Designing a minibinder against a bacterial truncated hemoglobin

The target is a group 1 truncated hemoglobin from an Oxalobacteraceae bacterium: MPSAIEQTIFDQYGGIPVVTEIVRDFYKRVMRRPNLRRYFLNVDVDHLIQHQIAFVSIAMGRMPHHYVGRNMRAAHQGRGITGASFNLMLELLSDTLNAHGFAENDVLQVLANVSTYKSQIVER

The starting minibinder is: SFVQMMINLLEMLREDTDDEELKEFIQEMIEKLEEIRERLENGEESEEIEFQIDLISFFILLVRPYMKRKNQ

A model of the two together, with the target as the first chain:
């Protein structure tokens, strides 16, 4: 019974406490700029963080495939987010995961999952 | 009202960027949230709705840092 061997990335790296630190590291980088901070004046940031923790947990494998939804064949190479712009967004995530000691293969898997879920926004 | 707050935030972010590709991505997120708001007002609850809120909540952080550093 090898259930202990098939842990998700989420479980392997420490679950919610680690995801919480990752999300808060994102916020520290964003909130260092006063011009960015103004967008959050009337936002319940703690509530927003709860949803962000939930998503990062899913991207780390907590509940894979529950939201396969529509076909994943809408790979857009067009003018939505360019590869360059999207890659810059992923670099921030990659840098944060690396700083928290994630192995390279695990970082790549998380980035692949995020890329897959991004395509679901553009679908109706 | 939380979903409406997310929409208002994304509208401000969209207005502040000159990158048409990022504007289009932000607009797609807004449209998805407007659909979700209507479904919630009609009494619908689902794990899909929560997942979409989670997903868009996360991208708000990523879109904001890169709007001021677009390719010059």
């Amino acid at each position: 019974m090898p259930s202990a061997i098939e842990q998700t990335i989420f479980d392997q790296y420490g679950g919610i406490p680690v995801v919480t630190e990752i999300v808060r590291d994102f916020y520290k980088r964003v909130m260092r700029r006063p011009n960015l901070r103004r967008y959050f004046l009337n936002v319940d940031v703690d509530h927003l963080i709860q949803h962000q923790i939930a998503f990062v947990s899913i991207a780390m494998g907590r509940m894979p495939h529950h939201y396969v939804g529509r076909n994943m064949r809408a790979a857009h190479q067009g003018r939505g987010i360019t590869g360059a712009s999207f890659n810059l967004m992923l670099e921030l995530l990659s840098d944060t995961l690396n700083a928290h000691g994630f192995a390279e293969n695990d970082v790549l898997q998380v980035l692949a999952n995020v890329s897959t879920y991004k395509s679901q926004i553009v679908e109706r | 009202s939380f979903v409406q707050m997310m929409i208002n935030l994304l509208e401000m972010l969209r207005e502040d960027t000159d990158d048409e590709e990022l504007k289009e991505f932000i607009q797609e997120m807004i449209e998805k949230l407007e659909e979700i708001r209507e479904r919630l007002e009609n009494g619908e609850e689902s794990e899909e709705i929560e997942f979409q809120i989670d997903l868009i909540s996360f991208f708000i952080l990523l879109v904001r840092p890169y709007m001021k550093r677009k390719n010059q």

All structures and binding outcomes here come from computation, not from measurement.

Does the Phe2Thr/Lys32Asn variant hold on to the target more tightly than the starting design? Seemingly not; its predicted grip loosens greatly. In the binder's first helix, Phe2 rests against target His47, Leu48 and His51, whereas threonine only grazes the histidines. In the second helix, Asn32 hydrogen-bonds to the backbone of target Ile121 instead of Glu123. The lost aromatic packing is a plausible cause, though neither replacement is tested alone.

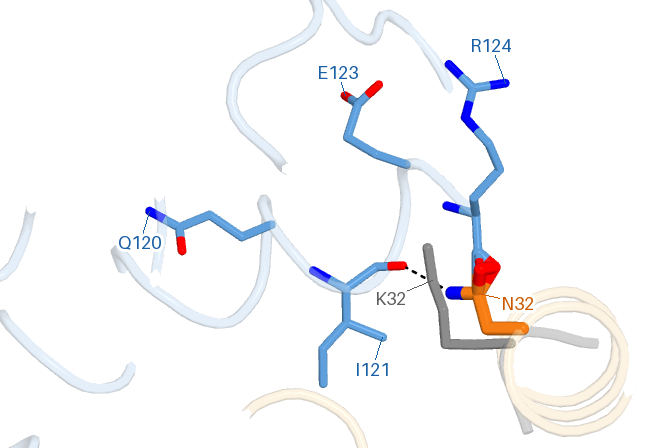
Lys32Asn near target Ile121, Glu123 and Arg124, with the old side chain gray, the new one orange and target residues blue. Only one of the repeated predictions is pictured each time, with dashes for its possible hydrogen bonds; only those that persist from model to model count as bonds in the text.

The Gln52Glu/Asp54Asn variant and the running best bind about equally: true or false? False; the variant is predicted to bind better. In the third helix, Gln52 only brushes target Gln120 and Ile121, and glutamate has no lasting contact. Asn54 keeps aspartate's hydrogen bond to target His51 and its packing with His51 and Phe55. A neutral amide may be easier to bury there, but the contacts do not settle it. Both replacements are carried forward.

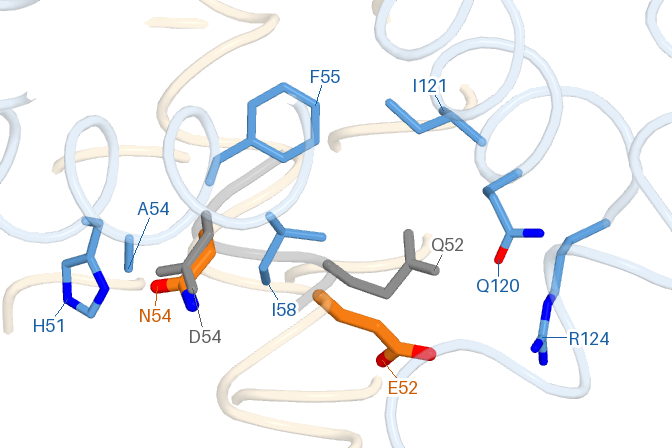
Asp54Asn and Gln52Glu with target His51, Phe55, Gln120 and Ile121.

Judge the Glu52Leu/Phe58Ile variant: does binding drop? Yes, predicted binding drops steeply, and no reliable bound arrangement emerges. Binder Glu52 has no stable partner to lose, but Phe58 sits among target Phe26, Phe55, Val56 and Met89. The smaller, branched isoleucine may fill that hydrophobic pocket poorly.

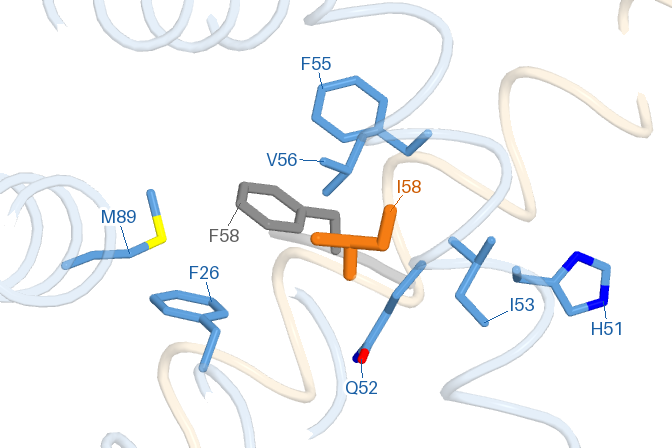
Phe58Ile, overlaid on the earlier pose, with target Phe26, Phe55, Val56 and Met89.

Does Glu21Asp/Phe25Lys favour or disfavour binding? It disfavours binding in the prediction. In the second helix, Glu21 touches target Ile81, while the shorter aspartate finds no regular partner. Phe25 lies against target Ile81, Ile121 and Val122, but lysine meets only Thr82. A charged chain is probably a poor substitute for a ring on this nonpolar patch.

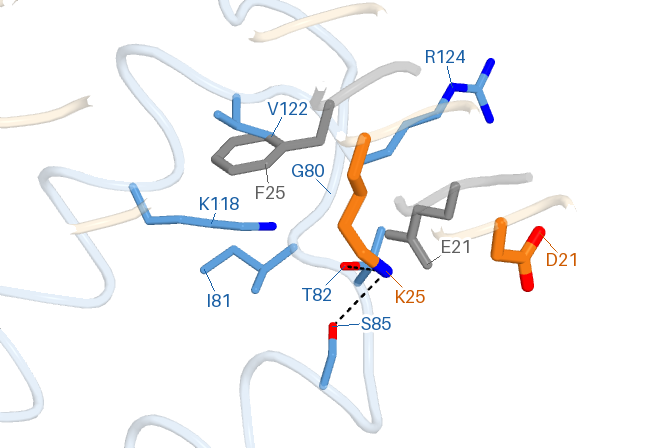
Phe25Lys and Glu21Asp with target Ile81, Thr82 and Val122.

Is Asp16Arg/Glu47Arg/Phe59Tyr favourable or unfavourable for binding? It is predicted to be strongly unfavourable, and the binder can no longer be placed with confidence. Binder Asp16 had hydrogen-bonded to target Tyr39, while Glu47 had no consistent contact. Phe59 had been enclosed by target residues including Phe55, Met89, Val114 and Ile121. Reversing the charge at 16 or burying a hydroxyl at 59 could each be costly.

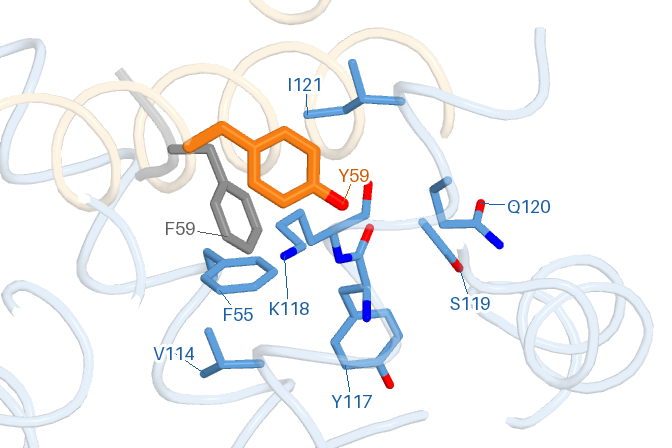
Phe59Tyr, overlaid on the earlier pose, with target Phe55, Val114, Tyr117 and Ile121.

Does the Arg64Ile/Pro65Leu variant grip the target more tightly? Seemingly yes; predicted binding improves. Late in the third helix, Arg64 sits near the like charge of target Arg33, whereas isoleucine nestles against Val30, Leu36, Tyr39 and Phe40. Pro65 touches target Leu36 and Tyr39; leucine reaches Phe26, Arg29 and Val30. The binder repositions, and its Glu21 gains hydrogen bonds to the backbone of target Ala84 and Ser85. Less repulsion, added hydrophobic contact and a more regular helix without proline may all contribute. This becomes the running best.

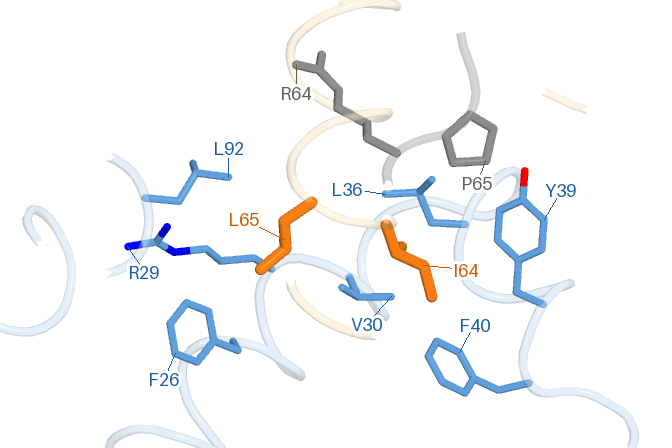
Arg64Ile and Pro65Leu, with the old binder overlaid on the new pose, beside target Phe26, Val30, Leu36, Tyr39 and Phe40.

The Gln27Glu/Phe59Leu variant and the running best bind about equally: true or false? True, according to the prediction. Binder position 27 stays clear of the target with either residue. Phe59 contacts target Phe86, Val114 and Lys118, while leucine just skims Phe86 and Lys118, so the ring appears dispensable in this pose. The running best is unchanged.

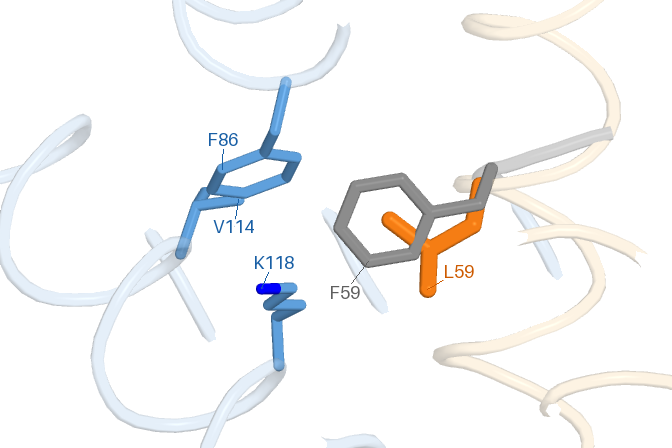
Phe59Leu with target Phe86, Val114 and Lys118.

Judge the Glu48Arg/Phe59Leu/Leu61Met variant: does binding drop? No, predicted binding climbs. In the third helix, Glu48 hardly reaches target Tyr67, but the longer arginine hydrogen-bonds to Gln120. Leu59 keeps only target Lys118 of phenylalanine's partners. Met61 retains leucine's contacts with target Phe26 and Gln52 but loses Tyr27. Since Phe59Leu appeared in the preceding neutral variant, the other two are likelier sources of the gain. All three are carried forward.

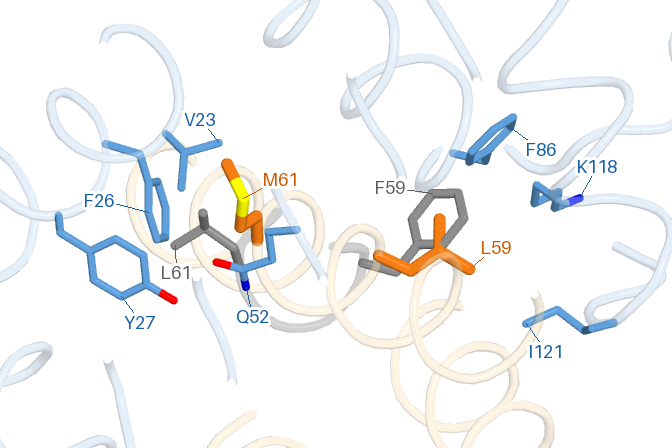
Leu61Met and Phe59Leu with target Phe26, Tyr27, Gln52 and Lys118.

Does Phe51Glu/Met61Phe/Leu65Val favour or disfavour binding? It is computed to disfavour binding heavily. Binder Phe51 fits against target Phe55, Ile58, Tyr67 and Tyr117, all of which glutamate abandons. Phe61 adds contacts with target Val23, Tyr27 and Thr96, while Val65 keeps Phe26 but loses Leu92. The binder moves, and its Glu21 loses the backbone hydrogen bonds. Putting a charge in place of the ring at 51 is a likely contributor.

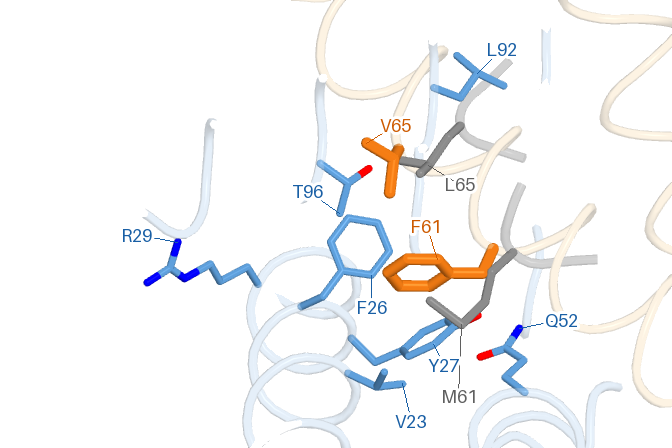
Met61Phe and Leu65Val with target Val23, Phe26, Tyr27, Leu92 and Thr96.

Is Glu50Phe/Phe51Tyr favourable or unfavourable for binding? Neither; it looks neutral in the model. Phe50 leans on target His51, which glutamate scarcely touched. Tyr51 still meets target Phe55 and Ile58, trades Tyr67 and Tyr117 for Val68, and hydrogen-bonds to Gln120, while binder Arg48 loses its bond to that residue. Gains and losses may cancel, and neither replacement is kept.

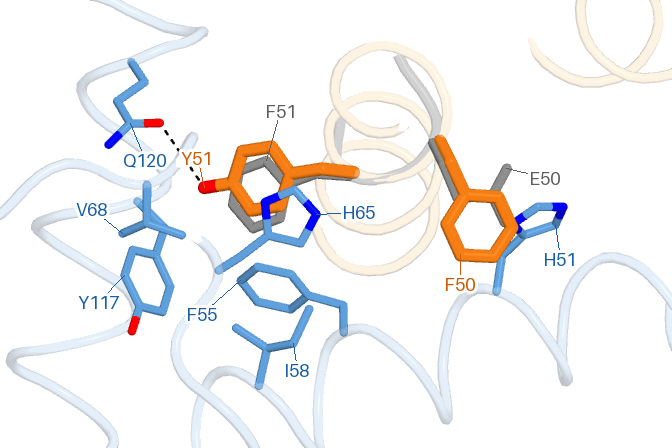
Phe51Tyr and Glu50Phe with target His51, Phe55, Ile58, Val68 and Gln120.

Does the Glu24Leu/Tyr66Arg variant hold the target more firmly? Seemingly not; its modelled hold is far weaker. Binder Glu24 lies against target Arg124, a contact leucine gives up. Tyr66 hydrogen-bonds to target Ser85 and covers Leu88 and Met89, whereas arginine reaches only Leu92. The pose changes and binder Glu21 again loses its backbone bonds. Tyrosine's combination of ring and hydroxyl probably suits this partly polar edge.

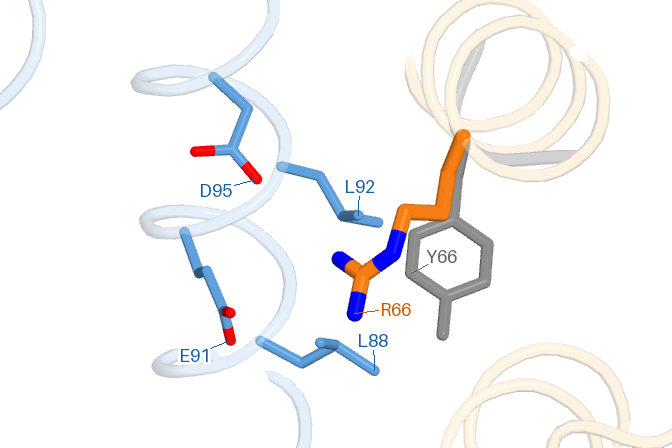
Tyr66Arg, with the old binder overlaid on the new pose, beside target Leu88, Glu91, Leu92 and Asp95.

The Leu55Ala/Ser57Trp variant and the running best bind about equally: true or false? False; the variant is predicted to bind much worse. In the middle of the third helix, Leu55 spans target Phe55, Tyr117, Lys118 and Ile121, and alanine retains only Phe55. Trp57 keeps serine's contacts with target His51 and Gln52, adds packing on Phe40 and Leu48, and hydrogen-bonds to Tyr27 and the Leu48 backbone. These additions may fail to repay the gap at 55, or the bulky ring may itself strain the fit.

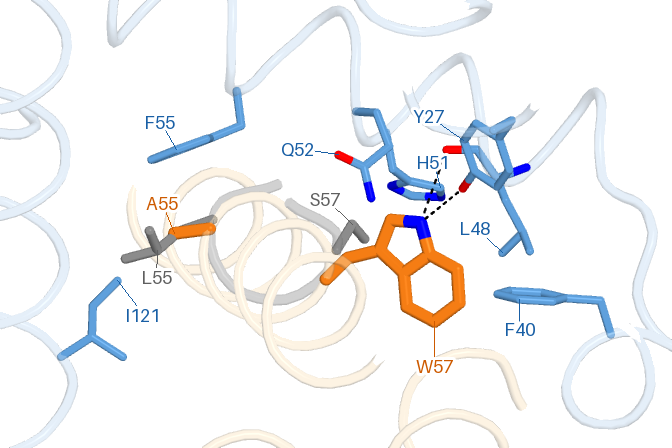
Ser57Trp and Leu55Ala with target Tyr27, Phe40, Leu48, Phe55 and Ile121.

Judge the Leu55Phe/Leu62Arg variant: does binding drop? Yes, it is expected to drop. The new ring at binder position 55 leaves target Tyr117, Lys118 and Ile121 for Ile81, Phe86 and Met89. Arg62 gives up leucine's contact with target Met89, touching Leu92 and forming a salt bridge with Glu91. The binder shifts and its Glu21 loses the backbone bonds, suggesting that the larger side chains disturb the fit.

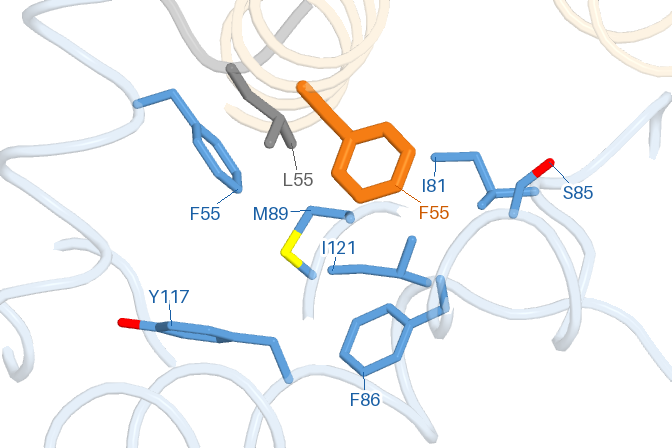
Leu55Phe with target Phe55, Ile81, Phe86, Met89 and Tyr117.

Does Phe25Trp/Leu62Ile/Leu65Gln favour or disfavour binding? The prediction is that it disfavours binding. Binder Phe25 now touches target Phe86, Met89, Lys118 and Val122; tryptophan, though larger, keeps only Phe86 and Lys118. Ile62 preserves the contact with target Met89, but polar Gln65 draws away from Phe26 and Leu92. Thinner hydrophobic packing at 25 and 65 could explain the decline.

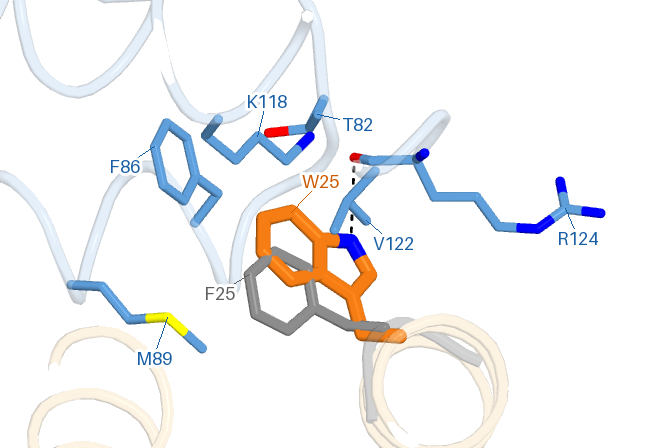
Phe25Trp with target Phe86, Met89, Lys118 and Val122.

Is Phe51Asn/Leu59Arg favourable or unfavourable for binding? Unfavourable, as modelled. Asn51 keeps target Tyr67 but loses Phe55, Ile58 and Tyr117. Arg59 only glances off target Tyr117 and Lys118, where leucine rested on the lysine. Both replacements put polar groups where nonpolar ones fitted, and the arginine may also be repelled by Lys118.

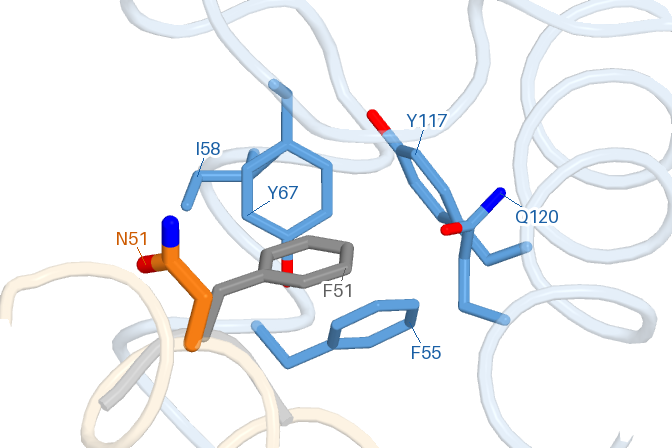
Phe51Asn with target Phe55, Ile58, Tyr67 and Tyr117.

Does the Phe25Tyr/Glu47Arg/Phe58Tyr variant hold on more tightly? Seemingly not; its predicted grip slackens sharply. Tyr25 leaves phenylalanine's pocket for target Arg124, and Arg47 loses glutamate's hydrogen bond to target His66. Tyr58 stays against target Phe55, Val56 and Leu93 but loses Val114. The two nonpolar sites may have little room or bonding opportunity for a hydroxyl.

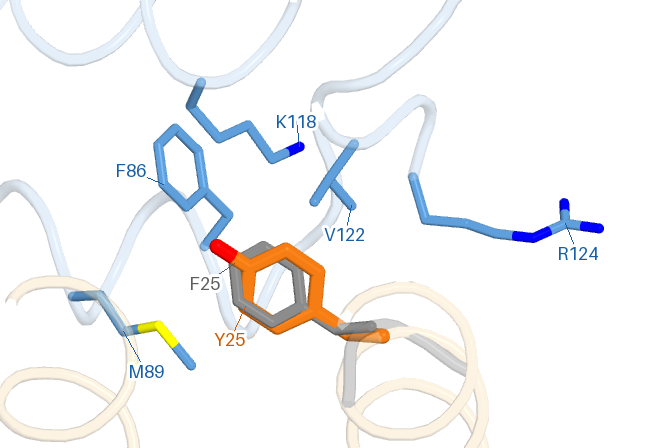
Phe25Tyr with target Phe86, Met89, Lys118, Val122 and Arg124.

The best design overall carries Glu48Arg/Gln52Glu/Asp54Asn/Phe59Leu/Leu61Met/Arg64Ile/Pro65Leu. It is predicted to bind far better than the start, with a confidently modelled interface.

Its sequence is: SFVQMMINLLEMLREDTDDEELKEFIQEMIEKLEEIRERLENGEESERIEFEINLISFLIMLVILYMKRKNQ

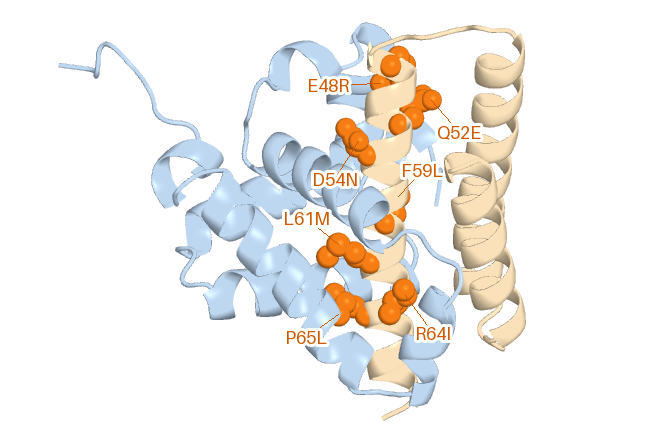
The final complex, with the target pale blue, the binder pale orange and side chains that differ from the start as orange spheres.

The predictions favour a hydrophobic third helix, though every replacement was tested alongside others, so individual preferences remain inferences. They point to an aromatic ring at binder position 51, leucine at 55 and phenylalanine at 58, all surrounding target Phe55. Leucine suffices at 59. Methionine at 61, isoleucine at 64 and leucine at 65 cover target Phe26, with Leu62 on Met89. The flanking helices supply Phe2 beside target His47 and Leu48, and Phe25 between Phe86 and Val122.

The favoured polar residues have specific partners: binder Asp16 with target Arg38 and Tyr39, Glu21 and Tyr66 with Ser85, Glu47 with His66, Arg48 with Gln120, and Asn54 with His51. The predictions argue against charges on the nonpolar patches, arginine at 64 near target Arg33, substitutes for phenylalanine at 25 or 58, and shrinking or enlarging Leu55. Extra contacts from a bulky side chain are no guarantee of better predicted binding, especially when the binder shifts and Glu21 loses its hold on the target backbone.